# Fitting a minibinder to a bacterial antitoxin

A protein surface that mixes greasy patches with charged side chains poses two problems at once. A binder has to cover the nonpolar parts snugly, while giving the polar groups partners to replace the water it pushes aside. Our target, an antitoxin Xre/MbcA/ParS-like toxin-binding domain-containing protein, presents such a surface across several helices and a loop.

The structures and outcomes here are all computed predictions, so experiments might tell a different story.

The target sequence: MASAVATIIDGLRQRGGLKGTDVANIATVSPATVSRWMSGTSFPHPKTQLLISDLRYVVDRLAELYNPEETRVWLYSKHRLLNGERAIDLIHSGRADEVLAVIESLDEGSYT

The starting minibinder, 92 residues long: SKLKEEASEILIEFMDAARRLGGRLLSPEIKKKFLKAVDKGGNPEDVLIAFAPELKANYGNYSPEARKVVRKFIAVGDKAKAAKEAGEDDDD

The two are predicted to dock like this:
Amino acid sequence: MASAVATIIDGLRQRGGLKGTDVANIATVSPATVSRWMSGTSFPHPKTQLLISDLRYVVDRLAELYNPEETRVWLYSKHRLLNGERAIDLIHSGRADEVLAVIESLDEGSYT
Amino acid sequence: SKLKEEASEILIEFMDAARRLGGRLLSPEIKKKFLKAVDKGGNPEDVLIAFAPELKANYGNYSPEARKVVRKFIAVGDKAKAAKEAGEDDDD
């Protein structure tokens, strides 16, 4: 029985190379908590659902440019266009729109 | 519970629609109200209960596509509110 959250997390692995431990780290929960989400025995807090949804949206956009391993590396790397911050940190802080804006600029090929 | 699962799925569907539709579903002003409801909610159904009145107040302004998710949100939120008023929880 797969919940909507479990389906999203599975897609994060397949398209973004993000393991359950990555999701746990980004959401600031234990790996056991993520396992309970995957099994459907618990549900994330609404704020955490928003974070996971934002992360999924970012990963889907990166997957148009990169393979899963490259996507994971991009998320964990510091970027000058993100003012030296990592995308995962911005996503955790509710600032996914800033990450998406940078990804859109990469798709346009405007910068070096 | 089935209601909690139902609320979680609607919340996800609503957030997807908000990304797709942008300001036509969640203007910047209304997005602030939504985020407040998310911050205060302990459970997905609490978010729906808290935010459904805002969607009701603006219902006439939504496109047919937006109304599909808005109706589901309101219906589940109203169901959850009724269940809470019937004394279904022990949360105090």

The binder's first helix supplies most of the starting interface, running from the target's Phe43 to its Asp54 and Asp97. Each step makes an edit to the parent sequence, meaning the best design so far.

## Step 1: p.Asn43Ile

The binder's Asn43 sits in a loop and only grazes target Pro46. Is p.Asn43Ile harmful or helpful to the complex?

Very harmful, by prediction. The variant cannot be placed reliably on the target, so there are no new contacts to interpret. Losing so faint a contact hardly explains this; perhaps the loop copes poorly with a branched, nonpolar side chain. Asn43 stays.

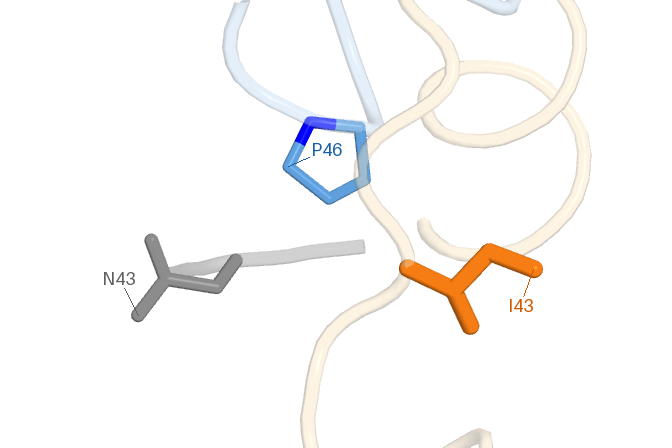
The p.Asn43Ile variant is laid onto the parent's pose, with the old side chain gray, the new one orange and target Pro46 blue. In every panel, a dashed line is a polar contact in that particular model; the text follows the consensus of the predictions, so the two can differ.

## Step 2: p.Ser8Lys

Ser8, on the binder's first helix, hydrogen-bonds to target Gln49. If p.Ser8Lys were made, would binding suffer?

Yes, predicted binding suffers badly, and again no dependable arrangement of the complex emerges. Lysine is probably too long for a spot where serine's little hydroxyl reaches its partner. The edit is dropped.

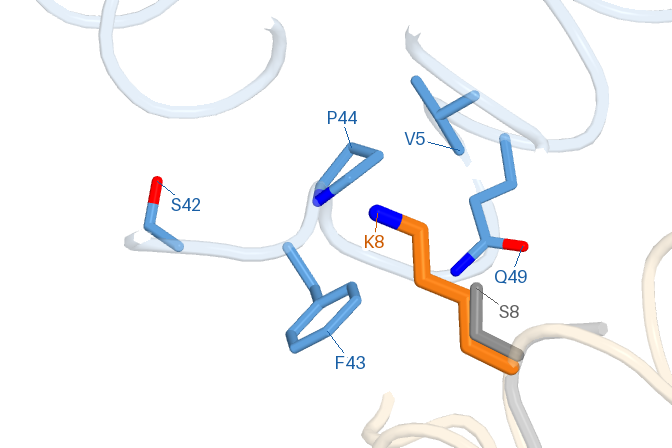
The p.Ser8Lys variant is overlaid on the parent's pose, beside target Phe43, Pro44 and Gln49.

## Step 3: p.Asp16Tyr

Farther along that helix, the binder's Asp16 forms a salt bridge with target Arg56. Should p.Asp16Tyr go into the affinity-maturation round?

Yes; it gives a large boost to predicted binding. Tyrosine lies against target Arg56 and Tyr57 and hydrogen-bonds to target Asp60. Nearby contacts adjust too, with binder Ser8 meeting target Phe43 and binder Leu11 meeting target Gln49. A broad ring with a polar tip likely suits this mixed patch better than a lone charge does. Tyr16 joins the parent sequence.

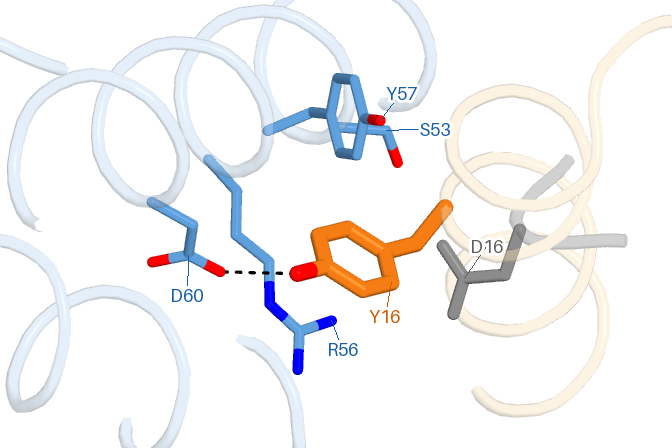
The p.Asp16Tyr edit is shown with target Ser53, Arg56, Tyr57 and Asp60.

## Step 4: p.Arg19Asn

Arg19, in the binder's first helix, makes salt bridges to the target's Asp54 and Asp97 and leans on its Tyr57 and Leu100. Does p.Arg19Asn help or harm the complex?

It harms the modelled complex. Asparagine hydrogen-bonds to target Asp54 and still touches Tyr57, but the salt bridges and the Leu100 contact disappear. Spanning these acidic groups seems to take arginine's reach and positive charge, and the parent sequence keeps it.

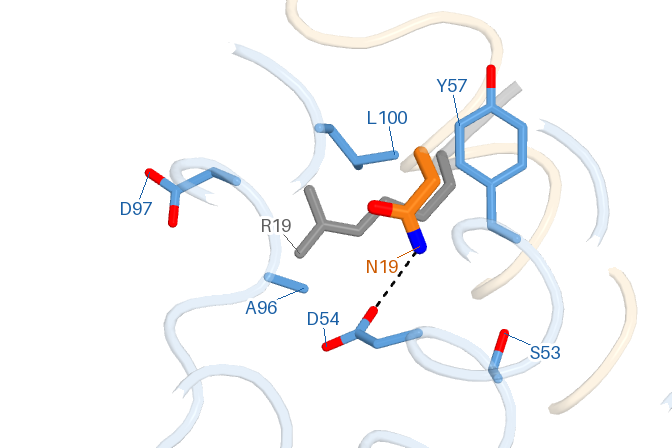
The p.Arg19Asn edit appears among target Asp54, Tyr57, Asp97 and Leu100.

## Step 5: p.Val38Ile

From the binder's second helix, Val38 rests against target Pro46, Lys47 and Leu50. Would binding suffer with p.Val38Ile?

No, it is expected to hold steady. Isoleucine meets the same target residues, suggesting that its extra carbon fits but finds little more to cover. Val38 remains.

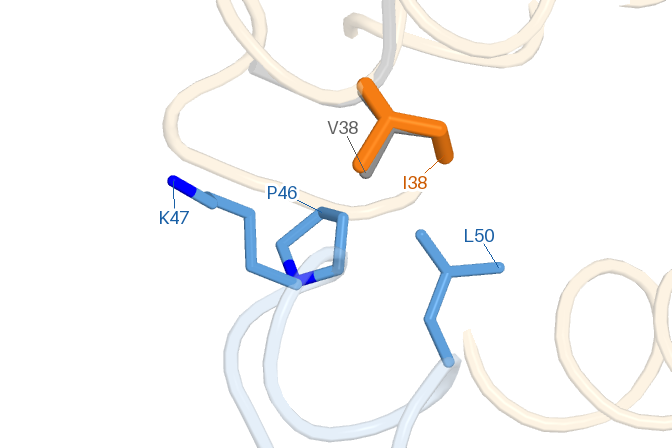
The p.Val38Ile edit is drawn beside target Pro46, Lys47 and Leu50.

## Step 6: p.Leu11Tyr

Leu11, on the binder's first helix, nestles against target Pro46 and Gln49. Does p.Leu11Tyr belong in the affinity-maturation round?

No; it severely undermines computed binding. Tyrosine keeps those neighbours and even adds a hydrogen bond to the backbone of Pro46, but binder Glu5 and Ser8 lose touch with target Phe43. The larger ring may nudge the start of the helix out of place, costing more than the new bond repays. Leu11 stays.

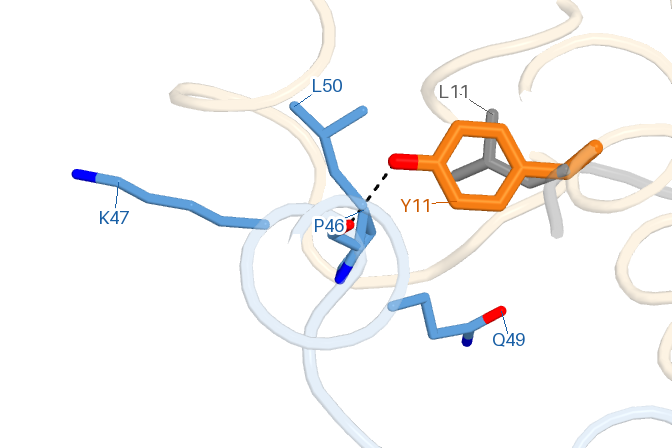
The p.Leu11Tyr edit is shown with target Pro46, Lys47, Gln49 and Leu50.

## Step 7: p.Gly41Glu

The binder's loop residue Gly41 lightly brushes target His45 and Pro46. Is p.Gly41Glu harmful or helpful?

Neither; the prediction is roughly neutral. Glutamate only skims target Pro46, and although some contacts along the binder's first helix rearrange, the new charge appears to find no partner. The parent sequence is unchanged.

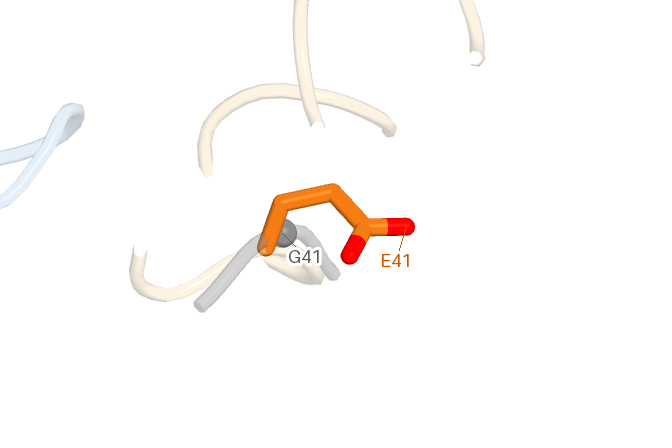
The p.Gly41Glu edit is shown with no target residue near enough to draw.

## Step 8: p.Ile12Ser

Ile12, midway along the binder's first helix, touches target Ile8 and Gln49 and has a backbone hydrogen bond to target Ser53. If p.Ile12Ser were made, would binding suffer?

Yes, the predicted loss is large. Serine hydrogen-bonds to target Gln49 but gives up Ile8, and the binder shifts on the target. A small polar group is probably a poor cover for this greasy patch. The edit is left behind.

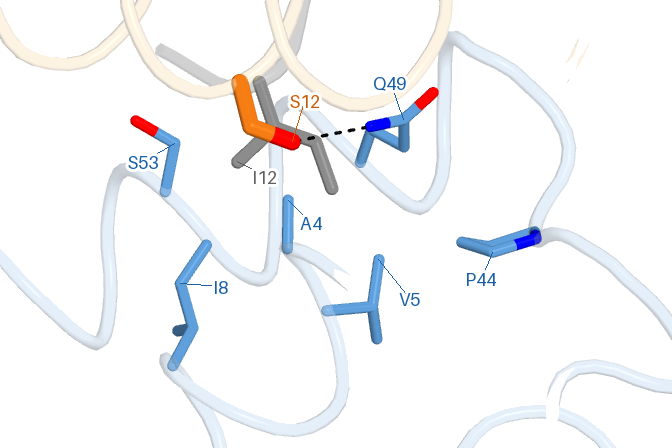
The p.Ile12Ser edit appears with target Ala4, Val5, Ile8, Gln49 and Ser53.

## Step 9: p.Asp39Glu

Asp39, on the binder's second helix, lies against target Lys47. Should p.Asp39Glu go forward for affinity maturation?

It is optional, as modelled binding seems unaffected. Glutamate keeps the contact and adds a salt bridge to that lysine. Competition from water may leave such a pairing worth little. The parent sequence retains Asp39.

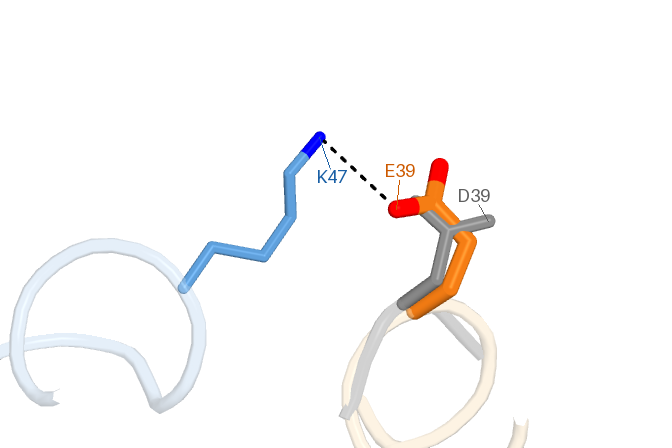
The p.Asp39Glu edit is drawn next to target Lys47.

## Step 10: p.Arg20Trp

Arg20, in the binder's first helix, makes only glancing contact with target Tyr57. Does p.Arg20Trp harm the complex or help it?

Neither, according to the prediction. Tryptophan settles against target Tyr57 and Arg61, and binder Glu13 gains a salt bridge to target Arg56. Meanwhile, binder Arg19 loses contact with target Leu100, so the changes may cancel. The edit is not carried forward.

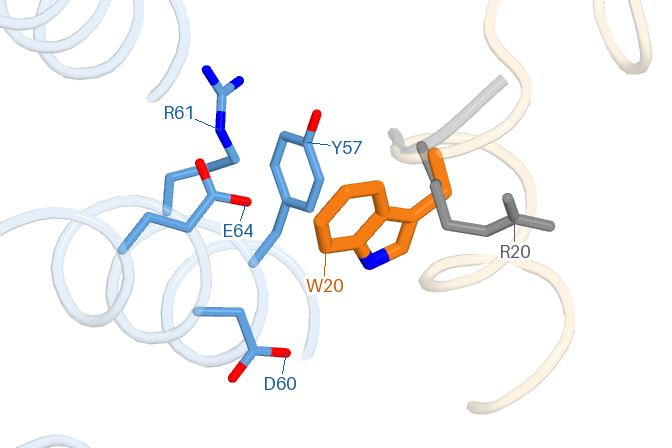
The p.Arg20Trp edit is shown with target Tyr57, Asp60, Arg61 and Glu64.

## Step 11: p.Ile12Phe

The binder's Ile12 still sits against target Ile8 and Gln49, with its backbone bond to target Ser53. Would p.Ile12Phe make binding suffer?

No, predicted binding actually improves. Phenylalanine keeps target Ile8 and Gln49 and also reaches Ala4, Val5, Pro44 and Ile52. The ring likely fills this largely nonpolar hollow more completely, outweighing losses elsewhere, such as a hydrogen bond from binder Ser8 to target Gln49. Phe12 joins Tyr16 in the parent sequence.

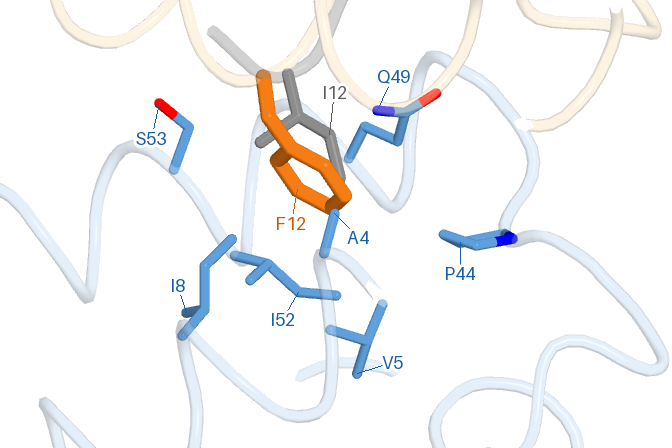
The p.Ile12Phe edit appears among target Ala4, Val5, Ile8, Pro44, Gln49 and Ile52.

## Step 12: p.Glu5Gln

Near the start of the binder's first helix, Glu5 rests on target Phe43. Should p.Glu5Gln enter the affinity-maturation round?

It can be taken or left, since computed binding is about the same. Glutamine touches the same ring, which suggests that shape matters more than charge for this contact. Glu5 stays.

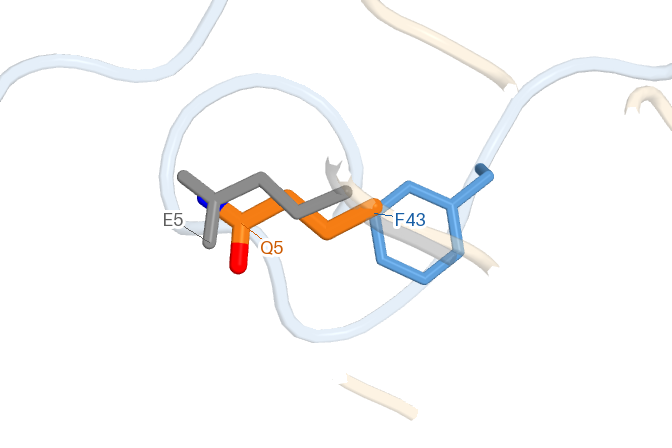
The p.Glu5Gln edit is drawn beside target Phe43.

## Step 13: p.Phe12Ala

The binder's Phe12 contacts target Ala4, Val5, Ile8, Pro44, Gln49 and Ile52. Is p.Phe12Ala helpful or harmful to the complex?

Harmful, in the model. Of those target residues, alanine reaches only Gln49. Taken with the serine and isoleucine variants, this suggests that the position rewards nonpolar bulk, which a methyl group cannot supply. Phe12 is kept.

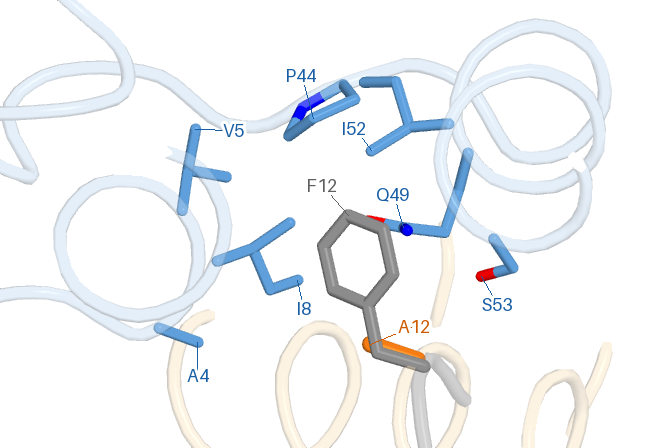
The p.Phe12Ala edit is shown with target Ala4, Val5, Ile8, Pro44, Gln49 and Ile52.

## Step 14: p.Asn43Asp

Back in the binder's loop, Asn43 remains just within reach of target Pro46. If p.Asn43Asp were made, would binding suffer?

No, it is predicted to hold level. Aspartate makes the same faint contact, and binder Ser8 regains its hydrogen bond to target Gln49. Unlike the isoleucine of step 1, aspartate resembles asparagine in shape and polarity, which may be what the loop needs. The parent sequence keeps Asn43.

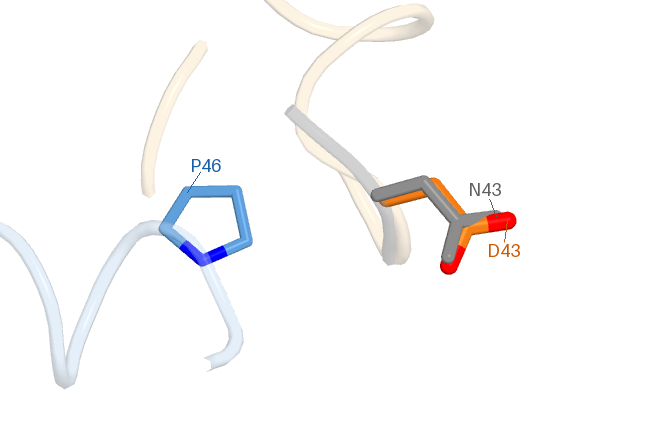
The p.Asn43Asp edit appears near target Pro46.

## Step 15: p.Gly41Tyr

In the same binder loop, Gly41 now just skims target Pro46. Is p.Gly41Tyr one for the affinity-maturation round?

Only optionally; expected binding hardly moves. Even tyrosine makes no more than slight contact with that proline, and binder Gly42 loses its backbone hydrogen bond to target His45. As with glutamate, the side chain probably lies mostly outside the interface. Gly41 remains.

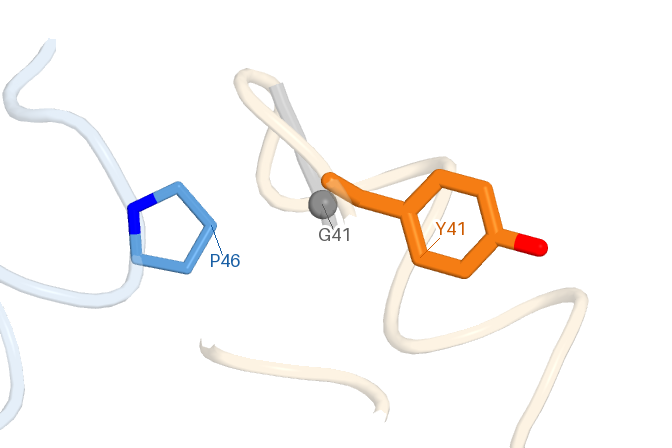
The p.Gly41Tyr edit is drawn with target Pro46.

## Step 16: p.Asp39Glu

In the current parent sequence, Asp39 on the second helix both touches target Lys47 and forms a salt bridge with it. Is p.Asp39Glu harmful or helpful in this setting?

Neither; the computed effect is again roughly neutral. This time glutamate scarcely reaches the lysine, and the bridge is lost. Since gaining it in step 9 also makes little difference, the pairing probably contributes little. Asp39 stays.

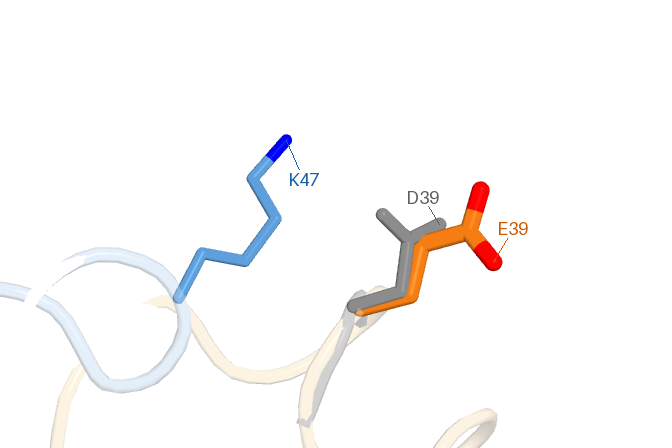
The p.Asp39Glu edit is shown alongside target Lys47.

## The resulting design

The best design overall is p.Ile12Phe + p.Asp16Tyr, reached in step 11. It is predicted to bind far better than the starting design, and its interface is modelled with confidence.

Its sequence: SKLKEEASEILFEFMYAARRLGGRLLSPEIKKKFLKAVDKGGNPEDVLIAFAPELKANYGNYSPEARKVVRKFIAVGDKAKAAKEAGEDDDD

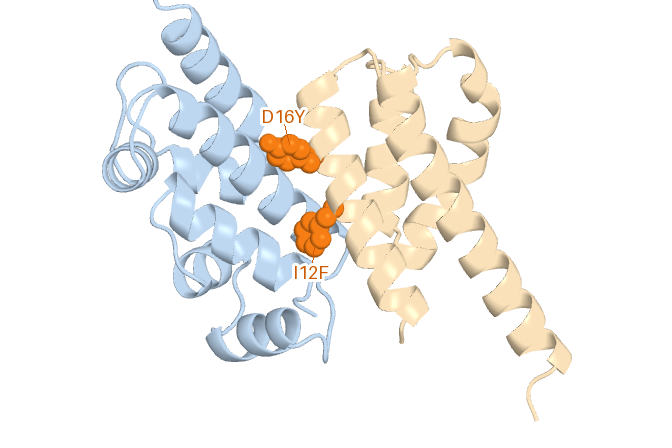
The whole final complex has the target in pale blue and the binder in pale orange, with orange spheres for the side chains changed by p.Ile12Phe + p.Asp16Tyr.

## What this target wants from a binder

The predictions favor an interface carried by the binder's first helix. Position 12 does best with a large hydrophobic side chain, phenylalanine among those tried, facing target Val5, Ile8 and Ile52. Binder position 16 favors tyrosine, whose ring covers target Arg56 and Tyr57 while its hydroxyl can reach Asp60. Binder position 19 favors a long, positive arginine between target Asp54 and Asp97.

Around these anchors, the models favor keeping the binder's small Ser8, its aliphatic Leu11, and asparagine or aspartate at loop position 43. The edits tried at binder positions 5, 20, 38, 39 and 41 are tolerated but bring no clear gain, even when they add contacts.

The predictions argue against shrinking binder position 12, trading away the length and charge at 19, putting lysine at 8 or tyrosine at 11, and placing isoleucine at 43.